Designing a minibinder against a plant beta-glucosidase

The target was a beta-glucosidase sequence from a flowering plant, possibly only part of the enzyme. Its site was a mostly helical surface, and the binder was a 73-residue miniprotein.

Target sequence: MTIQLILILNIQEAISDGKGPVNPKGVQYYNNLIDELISNGIQPHVTLHHSDLPQALEDEYGGWVGREIVKDFTAYADVCFKIFGDRVLYWTTMNEPNIFSLGGYDIGILPPQRCSAPFGVNCSRGNSSVEPYIVAHHLLLSHASAARLYKKKYQNIKPLQVRL

Starting binder: GKLVPYGIDDDGTIRYLIFDDDEEPPDEFDPIQNPDNPHYEEFRELFSDPDDIELLEEAFADPDVEVNFKPRR

Predicted starting complex, target first:
């Protein structure tokens, strides 16, 4: 029986500001952690995104509301597959995107806390009638784009799993 | 199961991804399919890109890809 641990990566720890150059300190941290787990007989299962998005991307194009996130998420996934793929057998692109899209953009109880009346209250920005659908669409496109990338560049190495 | 809008048919009807074999297609009275919805045209534009539809169908047709909307236990 293999002992397993879910690692949730933070985009900003791997890539500066979410789309800049590779962050060497962040990469070193994750390399050391993955190596430590393997040396103790623990198989890492890596989740690329849980709900953290660099503020720079929110400021630039609205984060998940902006179509640009699909390209930037795919580039981030490519970096992670390239750097950690020799040791990571199981990948998940993102966790609970349905909860994230509703909590972050309909009700406004999760970051980035976007919403509008009557569906959510006390939000400074957002549109609950539209943004949850836009965000869910971009999340699925980002997953699908990363999956296509994995199959084209990495599929003879490791399988890719989705946790939506 | 989960139903997520992803595309549009030739007659303007929203297509949904169905992640559970027992799921029924959404009711045609779904608010985002209603022409009186103030965002009707915006949803049509959002879900009409054929490259997006192809990409999503490719990803979710693969039997090795599993989609889970529930929290991990």
């Amino acid at each position: 029986m293999t002992i397993q641990l879910i690692l949730i990566l933070n985009i900003q720890e791997a890539i500066s500001d979410g789309k800049g150059p590779v962050n060497p300190k962040g990469v070193q941290y994750y390399n050391n952690l993955i190596d430590e787990l393997i040396s103790n007989g623990i198989q890492p299962h890596v989740t690329l995104h849980h709900s953290d998005l660099p503020q720079a991307l929110e400021d630039e194009y609205g984060g998940w509301v902006g179509r640009e996130i699909v390209k930037d998420f795919t580039a981030y996934a490519d970096v992670c597959f390239k750097i950690f793929g020799d040791r990571v057998l199981y990948w998940t692109t993102m966790n609970e995107p349905n909860i994230f899209s509703l909590g972050g953009y309909d009700i406004g109880i999760l970051p980035p806390q976007r919403c509008s009346a009557p569906f959510g209250v006390n939000c400074s920005r957002g549109n609950s009638s539209v943004e949850p659908y836009i965000v869910a669409h971009h999340l699925l496109l980002s997953h699908a784009s990363a999956a296509r990338l994995y199959k084209k560049k990495y599929q003879n190495i490791k399988p890719l799993q989705v946790r939506l | 199961g989960k139903l997520v809008p992803y595309g549009i048919d030739d007659d303007g009807t929203i297509r949904y991804l169905i992640f559970d074999d027992d799921e029924e297609p959404p009711d045609e009275f779904d608010p985002i399919q209603n022409p009186d919805n103030p965002h009707y045209e915006e949803f049509r534009e959002l879900f009409s890109d054929p490259d997006d539809i192809e990409l999503l169908e490719e990803a979710f047709a693969d039997p090795d890809v599993e989609v889970n909307f529930k929290p991990r236990r």

Initially, binder residues Phe43, Leu46 and Phe47 covered target Val130, Tyr133, Ile134 and His137. The binder's second helix laid Leu55, Leu56 and Ala59 around target Leu140, Leu141 and Ala144, with salt bridges nearby.

Every structure and every effect on binding described here was a computational judgment, not a measurement. Each trial edited the best binder so far, called the reference, and was compared with it.

Trial 1 tested Asp49→Asn/Glu58→Pro/Pro71→Ala on the target: a probable impairment. Binder Glu58 had formed a salt bridge with target Arg148, which proline lost, while the other two positions had made only marginal contact. The missing charge, or proline's strain on the second helix, could have been responsible, but neither was isolated.

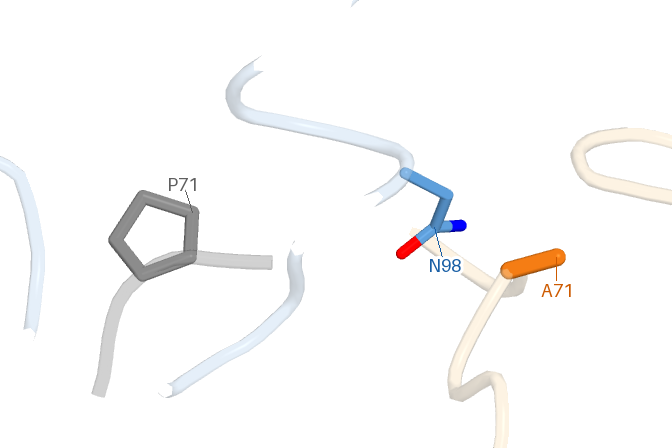
Pro71→Ala beside target Asn98, with the old binder laid onto the new pose, the old side chain gray, the new one orange and the target blue. Here and below, any dashes link polar atoms that lie close in one sampled model; the text follows the consensus of the predictions, so the two can differ.

With Asp10→Glu/Leu46→Ile/Phe60→Leu in trial 2, the modelled complex seemed about as tightly bound. Isoleucine kept leucine's hydrophobic contact with target Ile134, position 10 stayed off the interface, and position 60 gave up only a faint touch on target Leu140. The reference stayed.

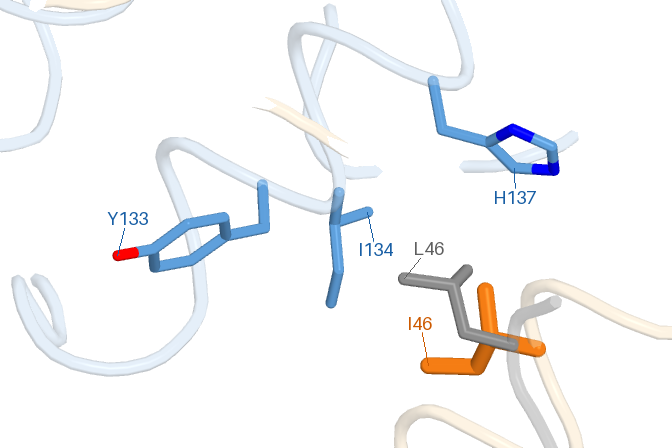
Leu46→Ile with target Tyr133, Ile134 and His137.

In the Arg72→Lys variant of trial 3, the predicted interaction was preserved. This loop arginine had only grazed target Glu96, so probably little was lost when lysine kept the charge without the contact. The edit was not retained.

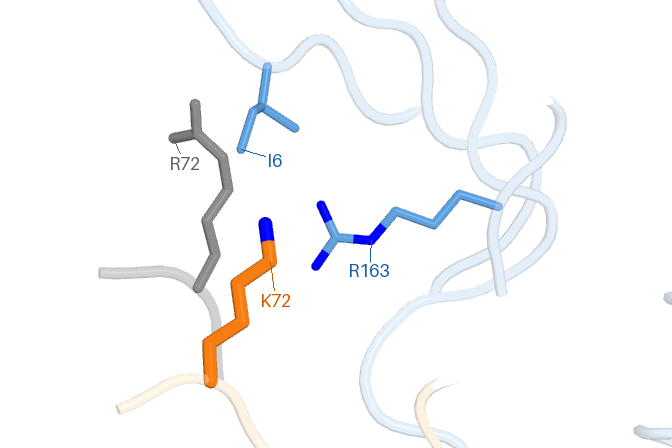
Arg72→Lys with target Ile6 and Arg163.

In the models of trial 4, Phe43→Trp/Leu46→Ile bound less favorably than the reference. Tryptophan kept phenylalanine's partners, target Val130 and Tyr133, and added Ser129, but the binder shifted and position 46 now only brushed target Ile134. Since Ile46 had been tolerated in trial 2, the bulkier ring was the likelier cause, though it was not tested alone.

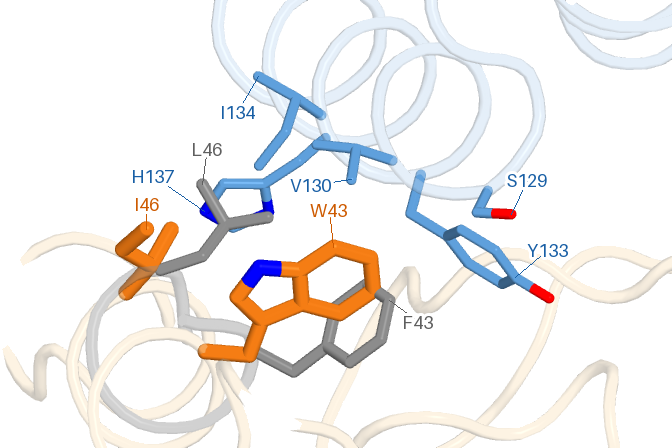
Phe43→Trp/Leu46→Ile with target Ser129, Val130, Tyr133, Ile134 and His137.

Trial 5 tested Asn68→Tyr: probably no real change. Where asparagine had skimmed target Arg163 and Leu164, tyrosine lay against Arg163 and hydrogen-bonded to it. The added contact brought no evident benefit, and the edit was dropped.

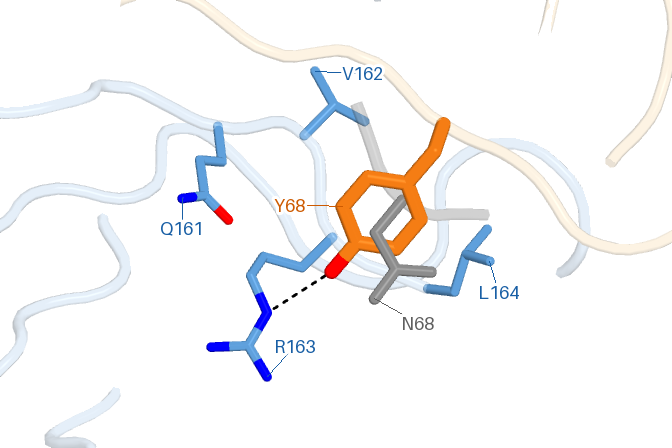
Asn68→Tyr with target Gln161, Val162, Arg163 and Leu164.

With Pro31→Glu/Asn68→Pro in trial 6, the modelled complex seemed more tightly bound, and this became the reference. Position 31 had no lasting contact before or after, and Pro68 merely grazed target Leu164. Elsewhere, binder Lys2 gained target Asp106 and Pro132, and binder Phe19 gained target Pro97. Because proline restricts the backbone, removing one and adding another may have reshaped the loops.

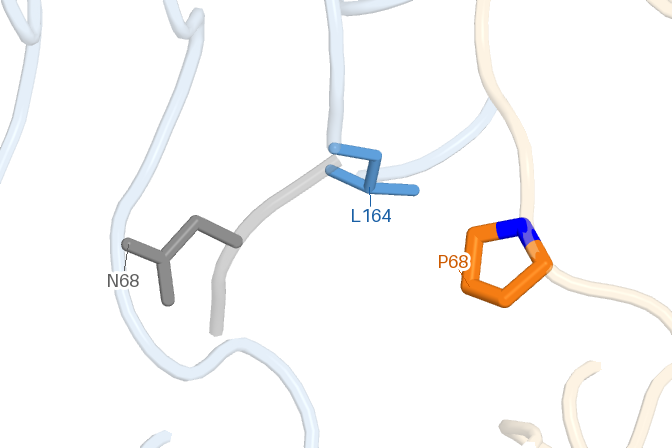
Asn68→Pro beside target Leu164, with the old binder laid onto the new pose.

In the Ile53→Val variant of trial 7, the predicted interaction was weakened. Neither side chain engaged the target, yet the new contacts of binder Lys2 and Phe19 disappeared. Valine is smaller and less suited to a helix, so an indirect effect through the second helix was plausible.

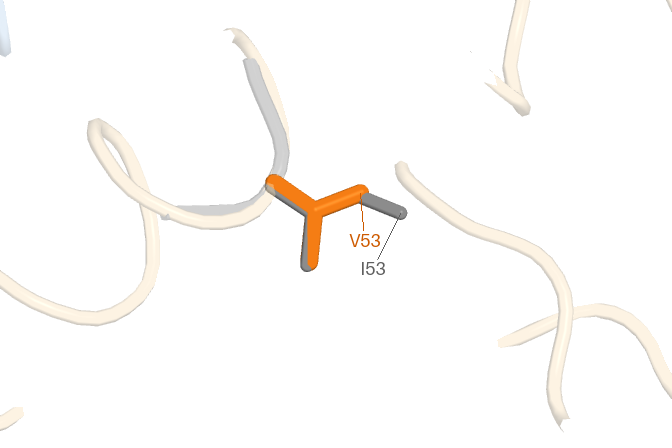
Ile53→Val, with no target residue near enough to draw.

In the models of trial 8, Leu3→Lys/Pro5→Val/Glu54→Gly bound more favorably than the reference and replaced it. In the first strand, Pro5 had rested on target Tyr133 and Leu3 had brushed it, while helical Glu54 had grazed target Arg148. None of the replacements held a contact. Instead the binder repositioned: its Lys2 left target Asp106 and Pro132, and its Tyr6 settled against target Ala136 and His137, hydrogen-bonding to the histidine. This exchange may explain the gain, which could not be assigned to one edit.

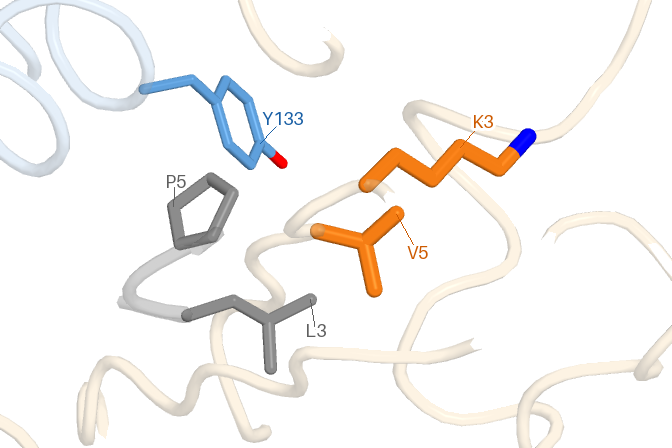
Pro5→Val and Leu3→Lys with target Tyr133.

Trial 9 tested Glu42→Asp: a probable loss of predicted binding. In the first helix, glutamate had just reached target Val130 and Ile134, and the shorter aspartate did not. Such faint contacts explained little, although aspartate's lower helix propensity may have contributed.

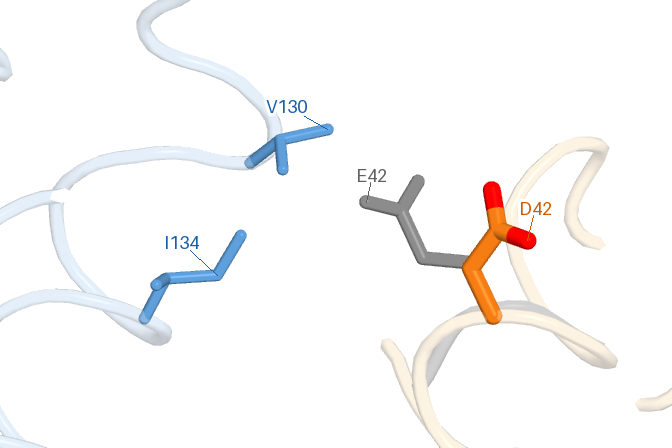
Glu42→Asp with target Val130 and Ile134.

With Phe47→Gln in trial 10, the modelled complex seemed more loosely bound. Phenylalanine had pressed against the rings of target Tyr133 and His137, whereas glutamine held neither, and binder Ile14 also lost its packing against target Asn98. This single edit suggested that a flexible polar side chain could not replace a ring in this aromatic patch.

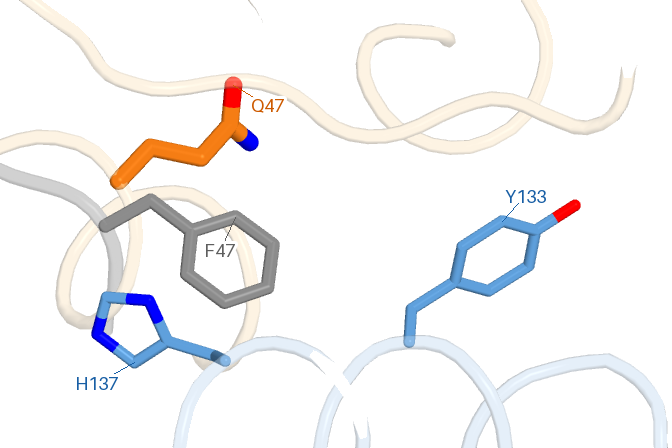
Phe47→Gln with target Tyr133 and His137.

In the Leu17→Gly variant of trial 11, the predicted interaction was strengthened, giving a new reference. This second-strand position had no stable target contact in either form. Binder Tyr6 gained target Tyr133, but it had also done so in the unfavorable trials 9 and 10, so the contacts did not explain the result.

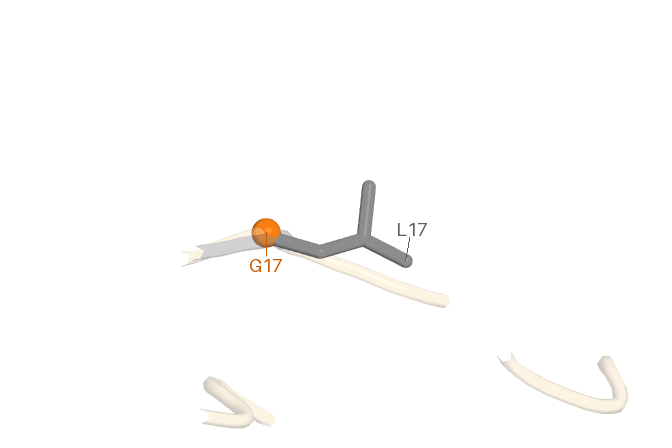
Leu17→Gly, with no target residue close enough to show.

In the models of trial 12, Phe43→Ala/Phe60→Trp/Asp64→Phe bound far less favorably than the reference. All three positions lost their target partners: Val130 and Tyr133 for Phe43, Leu140, His143 and Ala144 for Phe60, and Gln161 for Asp64. Alanine was presumably too small and tryptophan perhaps too large, though their effects could not be separated. Binder Phe60, marginal in trial 2, had by now become part of the interface.

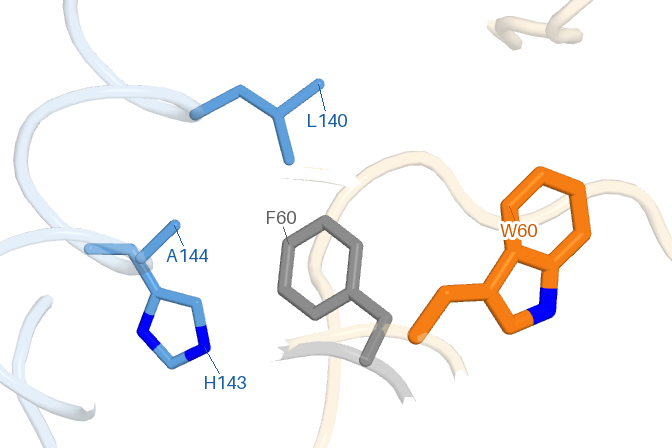
Phe60→Trp with target Leu140, His143 and Ala144.

Trial 13 tested Phe47→Ile/Leu55→Phe: a large predicted impairment. Isoleucine lost target Tyr133 and scarcely reached His137, suggesting, alongside trial 10, that position 47 needed a ring and not just hydrophobicity. Phe55 kept leucine's contacts with target Ala144, Ser145 and Arg148, but binder Glu58 no longer lay against Arg148, possibly through crowding. Either edit could have contributed.

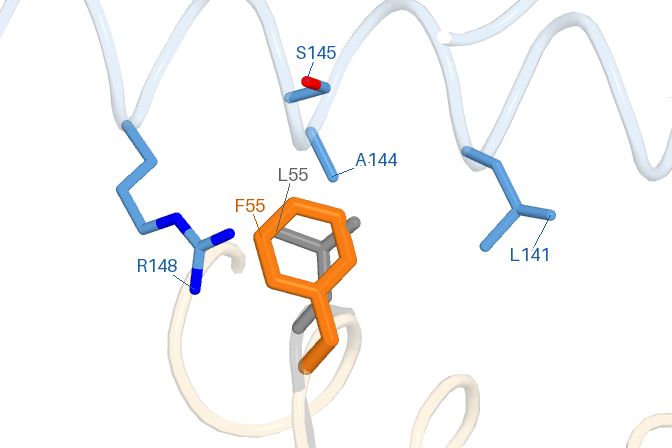
Leu55→Phe with target Leu141, Ala144, Ser145 and Arg148.

With Glu42→Leu/Val67→Thr in trial 14, the modelled complex seemed far more loosely bound. Leucine made firmer contact than glutamate had, against target Val130 and Tyr133, while loop position 67 traded a light touch on target Leu140 for one on Leu164. However, binder Tyr6 lost target Tyr133, binder Ile14 lost target Leu102, and the backbone of binder Gly12 lost its hydrogen bond to target Asn98. Local packing was apparently gained at the expense of the strands.

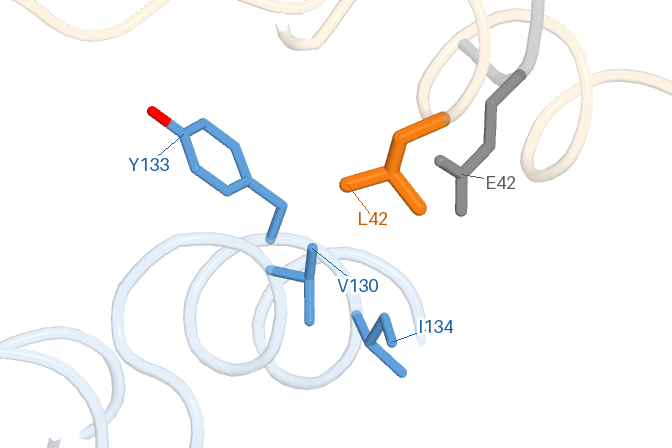
Glu42→Leu with target Val130, Tyr133 and Ile134, the old binder laid onto the new pose.

In the Val65→Trp/Pro68→Lys variant of trial 15, the predicted interaction was weakened. Both original loop residues had leaned on target His143. Tryptophan kept target Ala147 and reached Tyr150 and Val162, while lysine left target Leu140 for Pro97 and Leu164. Neither held His143, and the backbone hydrogen bond of binder Glu66 moved from that histidine to target Leu164. Drawing the loop off the target helix may have outweighed the new contacts.

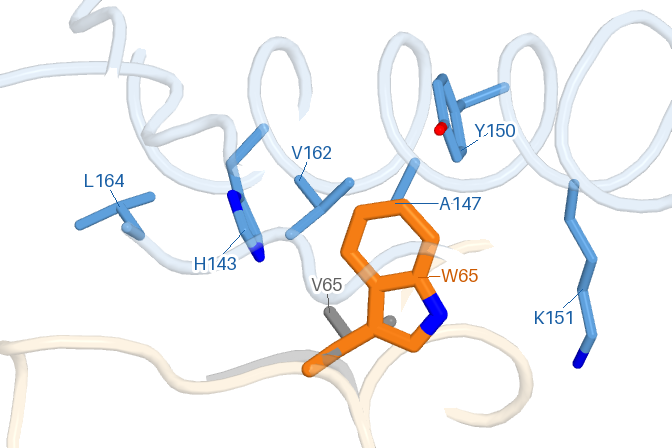
Val65→Trp with target His143, Ala147, Tyr150 and Val162.

In the models of trial 16, Glu66→Gln bound about as favorably as the reference and was not retained. The hydrogen bond to target His143 remained, and another formed with target Leu164. Both used the binder's backbone, which may be why the side chain's charge mattered little.

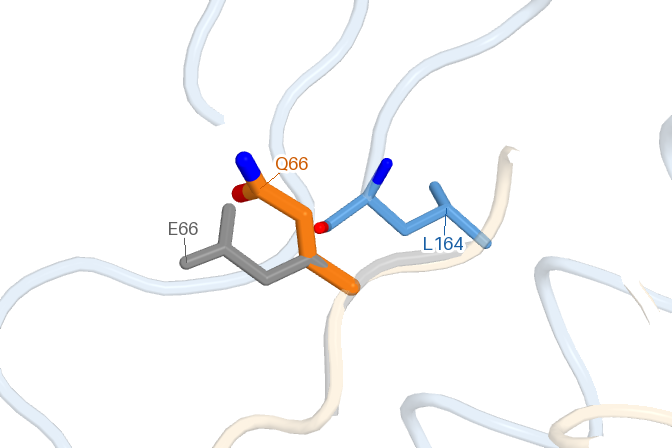
Glu66→Gln with target Leu164.

The best design was therefore that of trial 11, carrying Leu3→Lys/Pro5→Val/Leu17→Gly/Pro31→Glu/Glu54→Gly/Asn68→Pro. It was predicted to bind far better than the start, with a confidently modelled interface.

Final binder: GKKVVYGIDDDGTIRYGIFDDDEEPPDEFDEIQNPDNPHYEEFRELFSDPDDIGLLEEAFADPDVEVPFKPRR

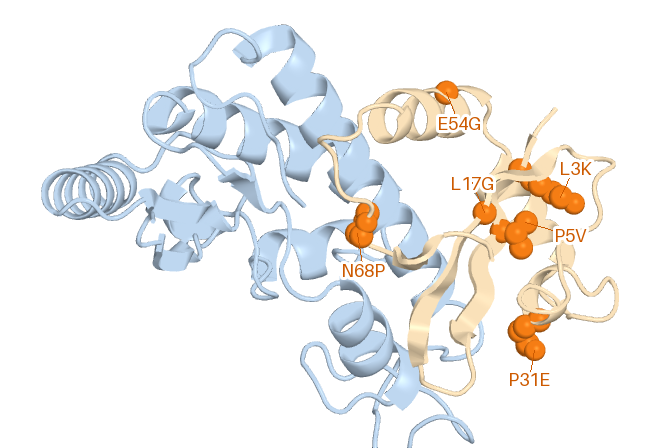
The final complex, with the target pale blue, the binder pale orange and the side chains that differ from the start as orange spheres.

Overall, the predictions favored aromatic binder residues around target Val130, Tyr133 and His137: Phe43, the hydrogen-bonding Tyr6 and, with the most direct evidence, Phe47. In the favored model, hydrophobic binder residues Leu55, Leu56, Ala59 and Phe60 covered the target helix around Leu140 and Ala144, and compact Val65 and Pro68 held a binder loop against target His143. Binder Ile8, Ile14 and Phe69 extended the packing toward target Asn98 and Leu102. Acidic binder residues Asp52, Glu58 and Asp62 paired with target Arg67, Arg148 and Lys151, respectively.

The predictions disfavored replacing binder Phe47 or Glu42 and shortening Ile53. They also disfavored combinations that resized Phe43, put proline at 58 or enlarged positions 55, 60 or 65. Of the retained edits, only Pro68 ended in firm contact with the target, so the predicted gains seemed to come mostly from how the whole binder was seated.